A two-helix minibinder against a Hyphomicrobiales DUF2267 protein

The surface covered by the binder comprised a helical stretch rich in leucine and methionine, the glycine-rich loop after it, and a proline-containing loop near the C-terminus, with charged residues around the edges. It belonged to a DUF2267 domain-containing protein from a Hyphomicrobiales bacterium. All structures and binding effects here were computed, and only experiments could confirm them.

Target sequence: MQDLVISIAAKMGIDEALAEKAVSIVLSLVQSQGDDGLVGQLFEKMPGADALATAGTTAIENGDGGGGLMGKLGGMLGGGAGDIMAAVAQLKSDGLDPSQIKEVGGEVLGFAKEKGGADLVDQITSSIPGLEKFL

Starting binder, 66 residues: SREAEIRKLRKRMKGAEIDAKGAKRFIKEVREAGDISDEAKEAISMAELLIEELEEWMARNPPKLN

This is the structural model for those sequences.
Amino acid sequence: MQDLVISIAAKMGIDEALAEKAVSIVLSLVQSQGDDGLVGQLFEKMPGADALATAGTTAIENGDGGGGLMGKLGGMLGGGAGDIMAAVAQLKSDGLDPSQIKEVGGEVLGFAKEKGGADLVDQITSSIPGLEKFL
Amino acid sequence: SREAEIRKLRKRMKGAEIDAKGAKRFIKEVREAGDISDEAKEAISMAELLIEELEEWMARNPPKLN
Repeated sequence: MQDLVISIAAKMGIDEALAEKAVSIVLSLVQSQGDDGLVGQLFEKMPGADALATAGTTAIENGDGGGGLMGKLGGMLGGGAGDIMAAVAQLKSDGLDPSQIKEVGGEVLGFAKEKGGADLVDQITSSIPGLEKFL
Repeated sequence: SREAEIRKLRKRMKGAEIDAKGAKRFIKEVREAGDISDEAKEAISMAELLIEELEEWMARNPPKLN
């Protein structure tokens, strides 16, 4: 996982700490929204992804990214997409603009396809309402 | 396990429907408040993208096996 973090940091010109946090938040979203069985299969192919996903969940829970109008929007989404909005809001609060959020998301999902196969990743992501336009 | 897959799909469809309605209500409330700040414009844009994605997702996965 650190090779992905280092690659993203270099490619996007951001600190490795920020890149790691962003990767963690994206993995947290995949873990929270994806089918438990399929996510488990994916993370078996990505040593350290479970730990990063847990750290991402903690960062979202402890962060202030859920304030303001984005927080209000997330609170009005009782069907599950509130978690997606919380992750996006936290990434924005950490200093990423929308194109950078999509780029981190694309890099993480591309890495996941490389390690776990495109079919598995596509099954996970296509089953998450609200994900495809944000990542 | 076809039944289990149908139940998972139904749960996700209900959630997507709830969230599309919630995002539409959010946009209405911000517009009715007259908030034209950059923050409001960005939040409305995000809500609009979410509505589009959820409605496209629901169109691909209609609840038809009742």

Each step was made on the parent sequence, meaning the best design up to that point, and compared with it.

The first step introduced E53G, and the binder was predicted to bind the target far more readily. Binder Glu53, on helix 2, had lain against target Gly130, Glu132 and Lys133, with its negative charge close to that of Glu132. Glycine only grazed this spot, and binder Leu49 gained contact with target Lys133. Relief of charge repulsion, crowding or both probably explained the gain. This variant became the parent sequence.

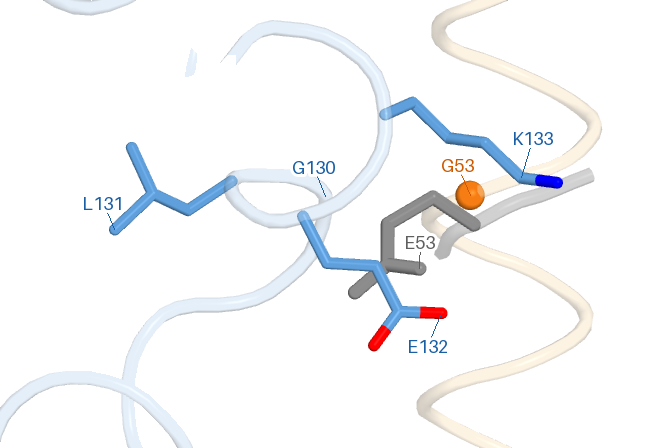
E53G near target Gly130, Glu132 and Lys133, with the old side chain in gray, the new in orange and target residues in blue. The close-ups each come from a single predicted structure, whose polar contacts are dashed; some don't hold up in repeat predictions, and the text doesn't count them.

With A23V, A40L, W57I and R60Y, predicted binding was severely compromised. No reliable placement on the target emerged, so the new contacts were unknown. In the parent sequence, binder Trp57 had hydrogen-bonded to the backbone of target Ser126 and covered Ser127 and Pro129, while binder Arg60 paired with target Glu132. Isoleucine could not donate that hydrogen bond, though no single change could be blamed.

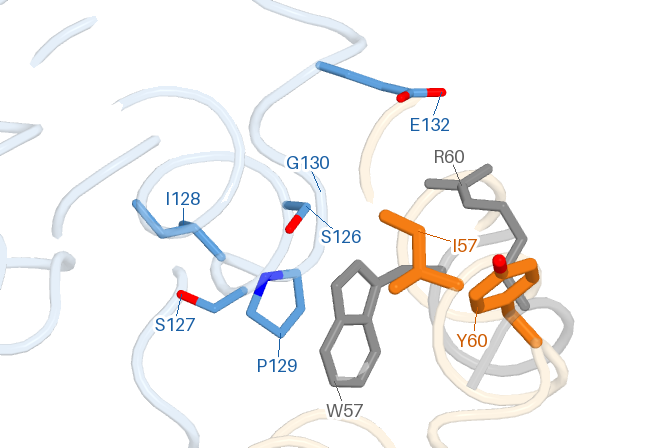
W57I and R60Y overlaid on the parent's pose, near target Ser126, Pro129 and Glu132.

The variant carrying I18P, A47D, L49I and E52V was expected to bind much more weakly than the parent sequence. Its position on the target was also uncertain. The set put a proline into helix 1, placed a charge where binder Ala47 had met the hydrophobic target Leu73, and removed the salt bridge from binder Glu52 to target Lys133. Any of these could have been costly.

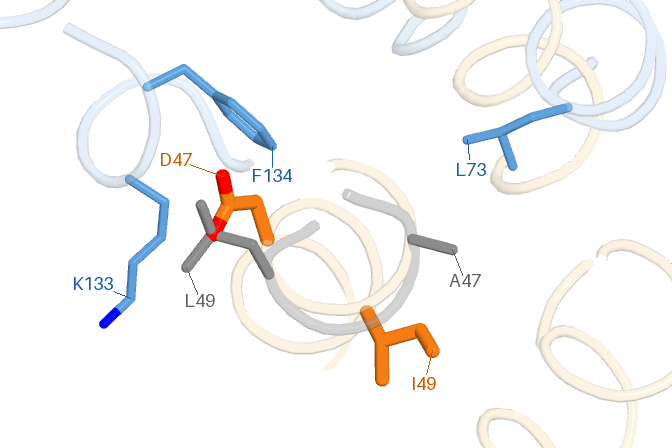
L49I and A47D overlaid on the parent's pose, near target Leu73, Lys133 and Phe134.

For M13F, I18K, I36D and P62K together, predicted affinity went up. Binder Ile18 had rested against target Gly78 and Gly79, and lysine kept only the Gly78 contact. The other three positions had no consistent contact with the target before or after, so the contacts did not explain the gain. All four changes were carried into the new parent sequence.

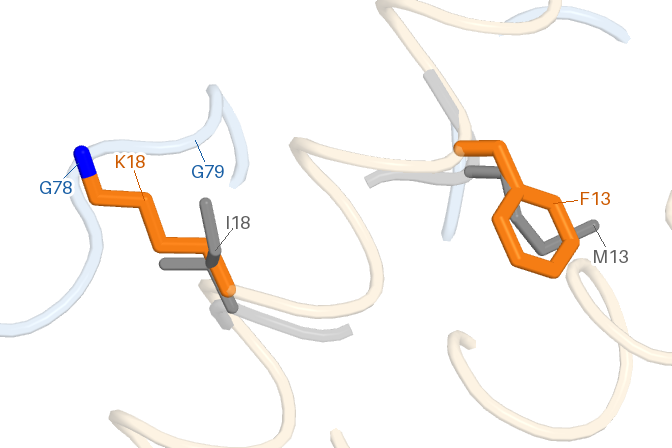
I18K and M13F, with target Gly78 and Gly79.

Our calculations indicated that G22Y, E29Y, L49M and L54Y strongly disfavored complex formation. Binder Tyr29 still touched target Lys72 but could not form the glutamate's salt bridge. Binder Tyr54 added a hydrogen bond to the backbone of target Ala81, while binder Lys18 and Asp19 lost contacts with the glycine-rich loop. The added bulk may have disturbed the fit along that loop.

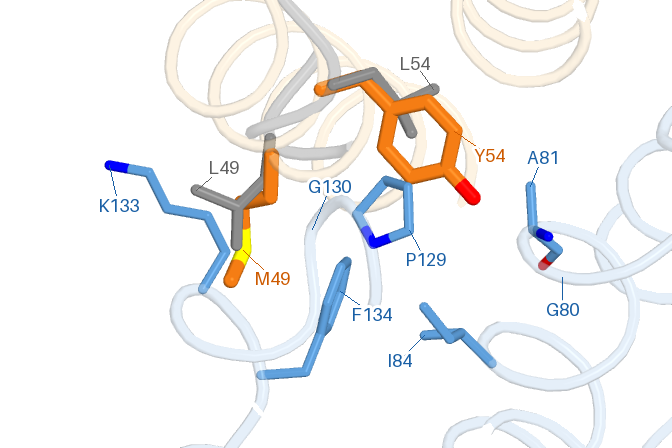
L54Y and L49M near target Ala81, Pro129, Gly130 and Phe134.

After F26A, the binder was predicted to bind much less readily. Binder Phe26, on helix 1, had nestled among target Leu69, Lys72, Leu73 and Met76, whereas alanine reached only Met76. Binder Asp19 also lost its hydrogen bond to target Gly78. The ring apparently filled a hydrophobic patch and helped seat the rest of the helix.

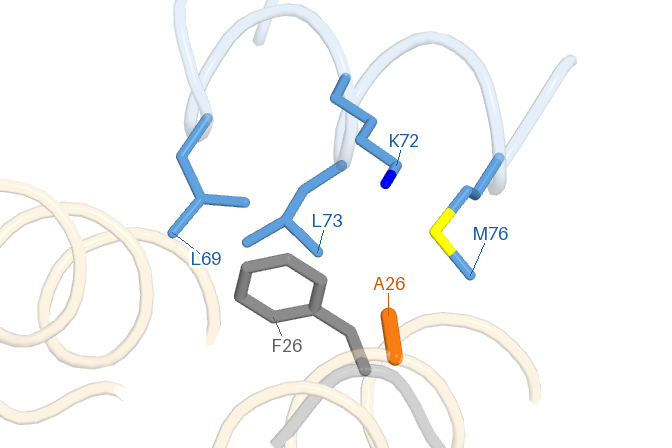
F26A among target Leu69, Lys72, Leu73 and Met76.

Making E42Q, A47G, E56N and R60E left modelled binding essentially untouched. Binder Gln42 replaced a salt bridge to target Lys92 with a hydrogen bond, and binder Gly47 drew away from target Leu73. Binder position 56 lost both its attraction to target Lys133 and its repulsion from Glu132, and position 60 lost its salt bridge to Glu132. These interactions were probably modest, or their effects cancelled. The parent sequence was kept.

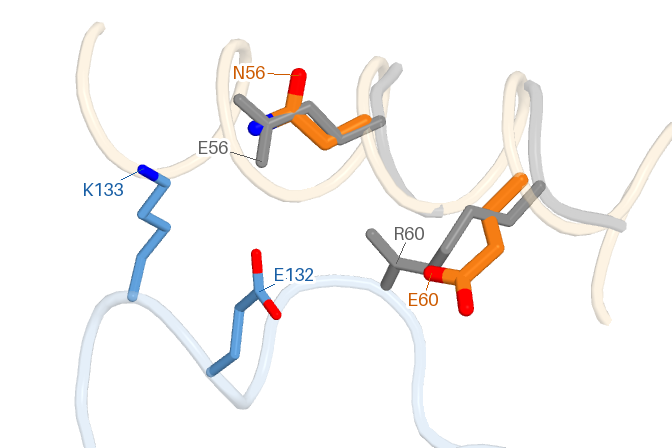
E56N and R60E near target Glu132 and Lys133.

The variant with D19S, F26Q, L49I and R60E was expected to show far weaker binding. Binder Asp19 had hydrogen-bonded to the target backbone from Gly78 through Ala81, a loop that serine merely brushed. Binder Gln26 lost the contacts with target Leu69 and Lys72 and put a polar group on a hydrophobic patch. These losses on helix 1 were the likeliest causes, since binder Ile49 kept its partners and R60E had appeared in a neutral set.

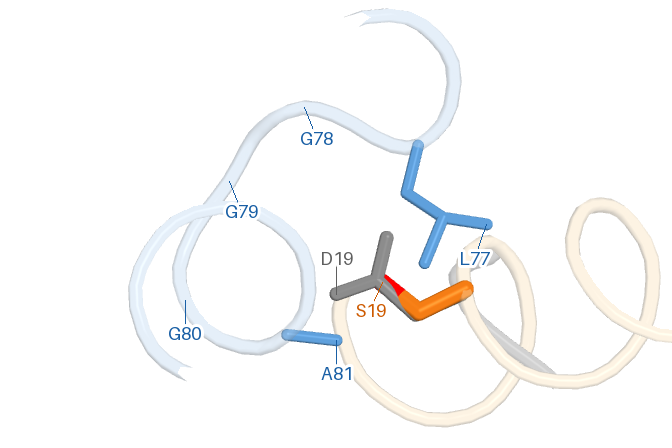
D19S beside the target segment from Leu77 to Ala81.

With M46Y, predicted affinity stayed flat. Binder Met46, on helix 2, had touched target Met70 and Phe134, and tyrosine kept both while extending to Val88 and Lys92. The site evidently had room for a ring, but the wider contact brought no clear benefit and the change was not kept.

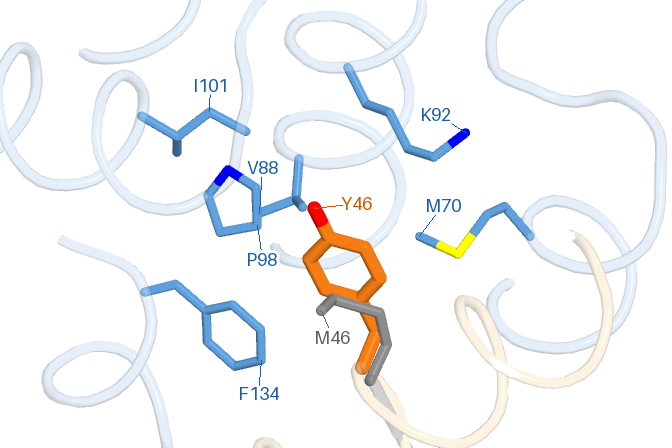
M46Y among target Met70, Val88, Lys92 and Phe134.

The calculations showed E39N to be neutral toward complex formation. Binder Glu39 had leaned on target Leu69 and hydrogen-bonded to its backbone, which the shorter asparagine hardly reached. That bond seemed to contribute little, and the parent sequence stood.

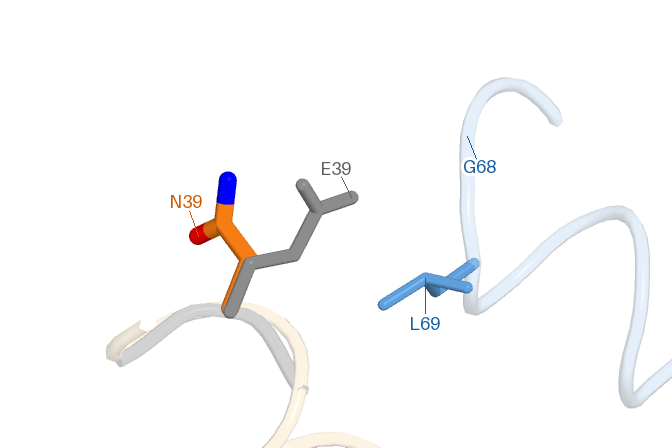
E39N beside target Gly68 and Leu69.

Given R25Y, F26M, A43V and L54H, the binder was predicted to bind less readily. Binder Tyr25, Met26 and His54 kept the target partners of the residues they replaced, and Val43 sat more closely against target Leu69, Met70 and Leu73. However, binder Glu29 lost its salt bridge to target Lys72, and binder Leu50 left target Leu77. The fit may have shifted, though the responsible change was not isolated.

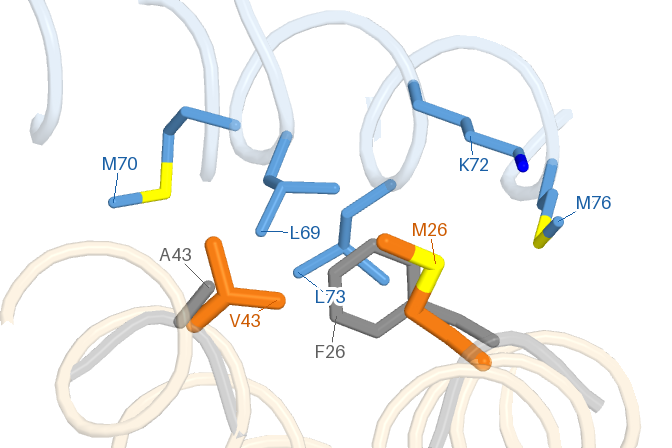
F26M and A43V near target Leu69, Met70, Leu73 and Met76.

R60K left computed binding about where it was. Lysine at this position, late in the binder's helix 2, preserved the salt bridge that arginine had made with target Glu132, as suited a swap of like charges. Arginine was retained.

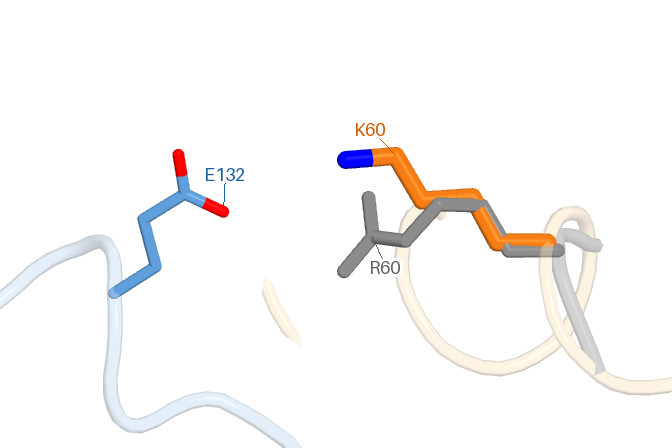
R60K beside target Glu132.

The combination of K8E, R12E, R25K and E56Y was expected to bind far more weakly than the parent sequence. Binder Lys8 had formed a salt bridge with target Asp35, and binder Arg12 had hydrogen-bonded to the backbones of target Gln33 and Ser127. The glutamates did neither, and binder Ala16 lost contact with target Pro129. Reversing charges beside an acidic residue and backbone carbonyls was a plausible cause, although binder Tyr56 also gave up a salt bridge to target Lys133.

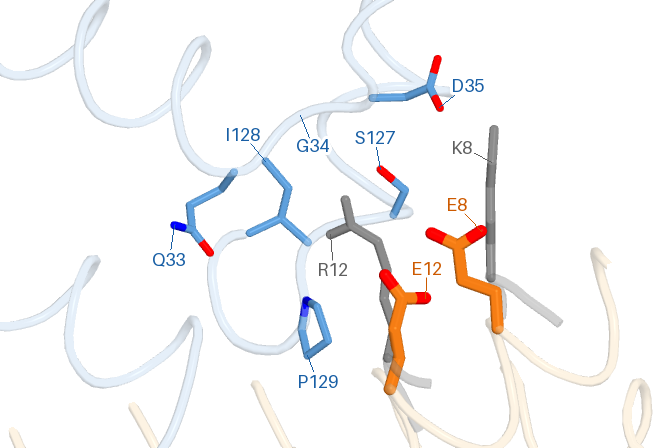
R12E and K8E near target Gln33, Asp35 and Ser127.

For L54N, predicted affinity went down. Binder Leu54, on helix 2, had rested on target Pro129, while asparagine made only glancing contact, and binder Leu50 lost target Leu77. The proline ring seemed to prefer an aliphatic partner, consistent with the poorer sets that had contained tyrosine or histidine here.

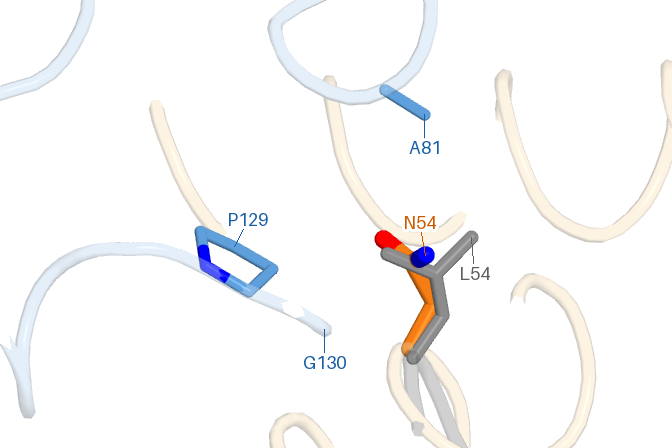
L54N near target Ala81, Pro129 and Gly130.

By our calculations, K18R, D19Q, A40T and L49W strongly disfavored the complex. Binder Arg18 lost contact with target Gly78. Binder Gln19 kept the hydrogen bond to target Ala81 but none of those to the glycines, and binder Trp49 reached out to target Pro98. A looser hold on the loop may have contributed, but the four effects could not be separated.

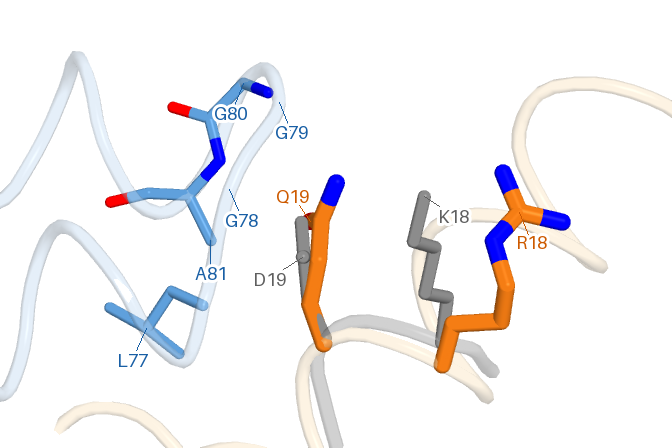
D19Q and K18R along the target segment from Leu77 to Ala81.

With D19Q alone, the binder was predicted to bind less readily. Glutamine again lost the hydrogen bonds to target Gly78, Gly79 and Gly80, and binder Lys18 slipped off Gly78. Aspartate's short, charged side chain was probably better suited to the loop's backbone NH groups. The drop was smaller than in the preceding step, suggesting that the accompanying changes had added to that loss.

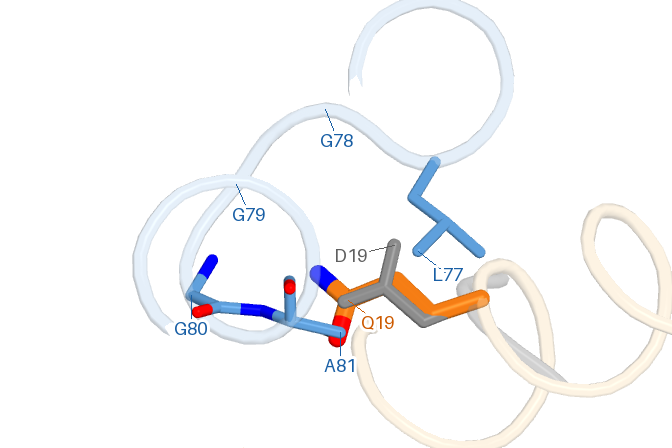
D19Q beside target Gly78, Gly79, Gly80 and Ala81.

Making A43R had no clear effect on modelled binding. Binder Ala43, on helix 2, had only skimmed target Leu69, Met70 and Leu73. Arginine lay against Leu69 and Met70, while binder Met46 traded target Met70 for Met85 and Val88. The contacts appeared to be redistributed without net gain, and alanine stayed.

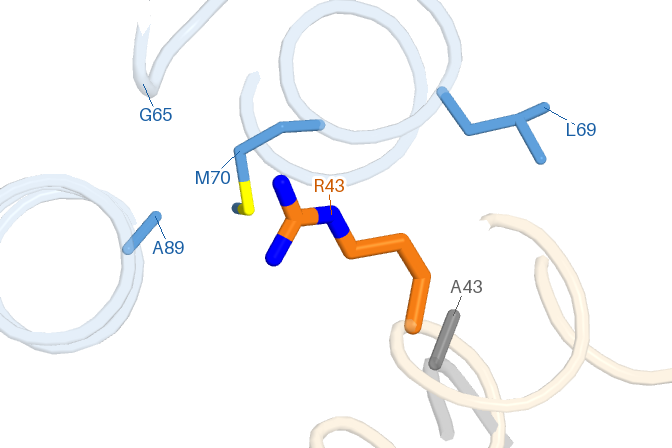
A43R near target Leu69 and Met70.

The F13M variant was expected to bind on par with the parent sequence. This restored the starting residue at a helix 1 position where neither side chain consistently touched the target. The earlier gain from four changes therefore probably did not depend on binder Phe13, which nonetheless remained.

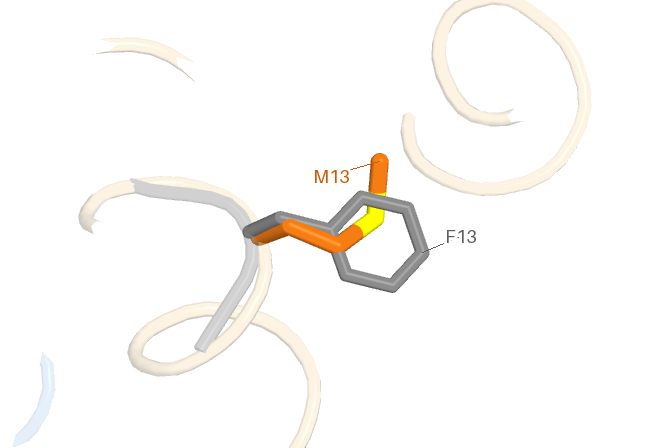
F13M, with no target residue close enough to be drawn.

For R12K, E39T, G53M and R60I, predicted affinity fell sharply. Binder Lys12 kept the arginine's hydrogen bonds, while Thr39 and Ile60 gave up interactions that earlier steps had suggested were dispensable. Binder Met53 pressed against target Ile84, Gly130, Lys133 and Phe134. Meanwhile, binder Leu50 lost target Leu77 and Ala81, and binder Leu54 lost target Pro129. Bulk at position 53 may have wedged helix 2 away, although G53M was not tested alone.

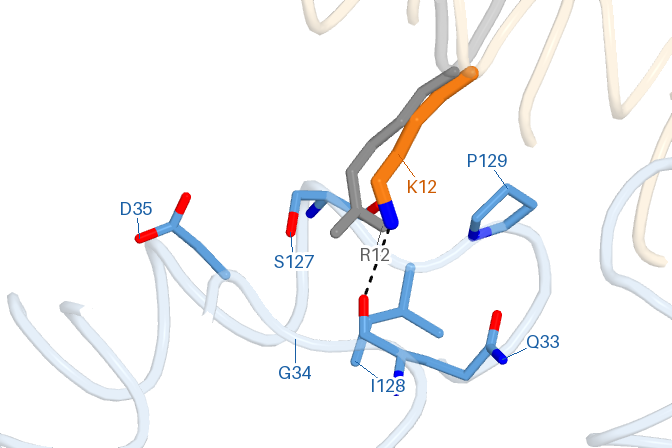
R12K near target Gln33 and Ser127.

The best design overall carried E53G together with M13F, I18K, I36D and P62K. It had a confidently modelled interface and was predicted to bind far better than the starting binder.

Final sequence: SREAEIRKLRKRFKGAEKDAKGAKRFIKEVREAGDDSDEAKEAISMAELLIEGLEEWMARNKPKLN

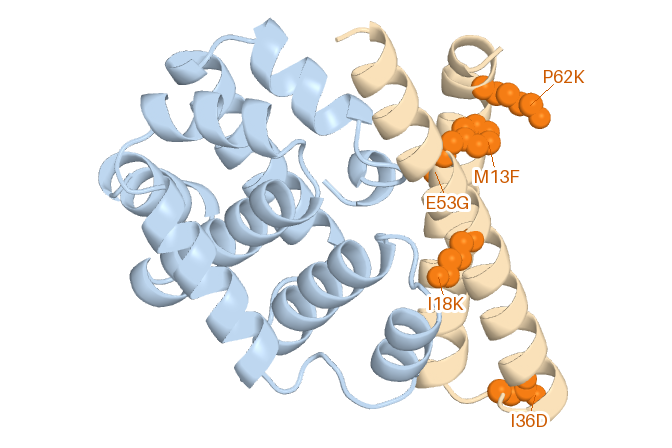
The final complex, with the target in pale blue, the binder in pale orange and side chains that differ from the start as orange spheres.

Against this target, the predictions favored three binder side chains most clearly: an aromatic Phe26 on the patch around target Leu73, a short acidic Asp19 against the glycine-rich loop, and an aliphatic Leu54 on target Pro129. They also favored glycine at binder position 53, leaving the space by target Gly130 and Glu132 free of bulk and negative charge. Support for basic residues at binder positions 8 and 12, and for Trp57, came only from grouped changes. Binder Leu50 supplied hydrophobic contact but was never varied.

Binder positions 13, 39, 43, 46 and 60 tolerated the single changes tried, and extra contact alone did not raise predicted affinity. The predictions argued against shrinking binder Phe26, lengthening Asp19 or making Leu54 polar and, less certainly, against refilling position 53 or facing target Asp35 with acidic residues.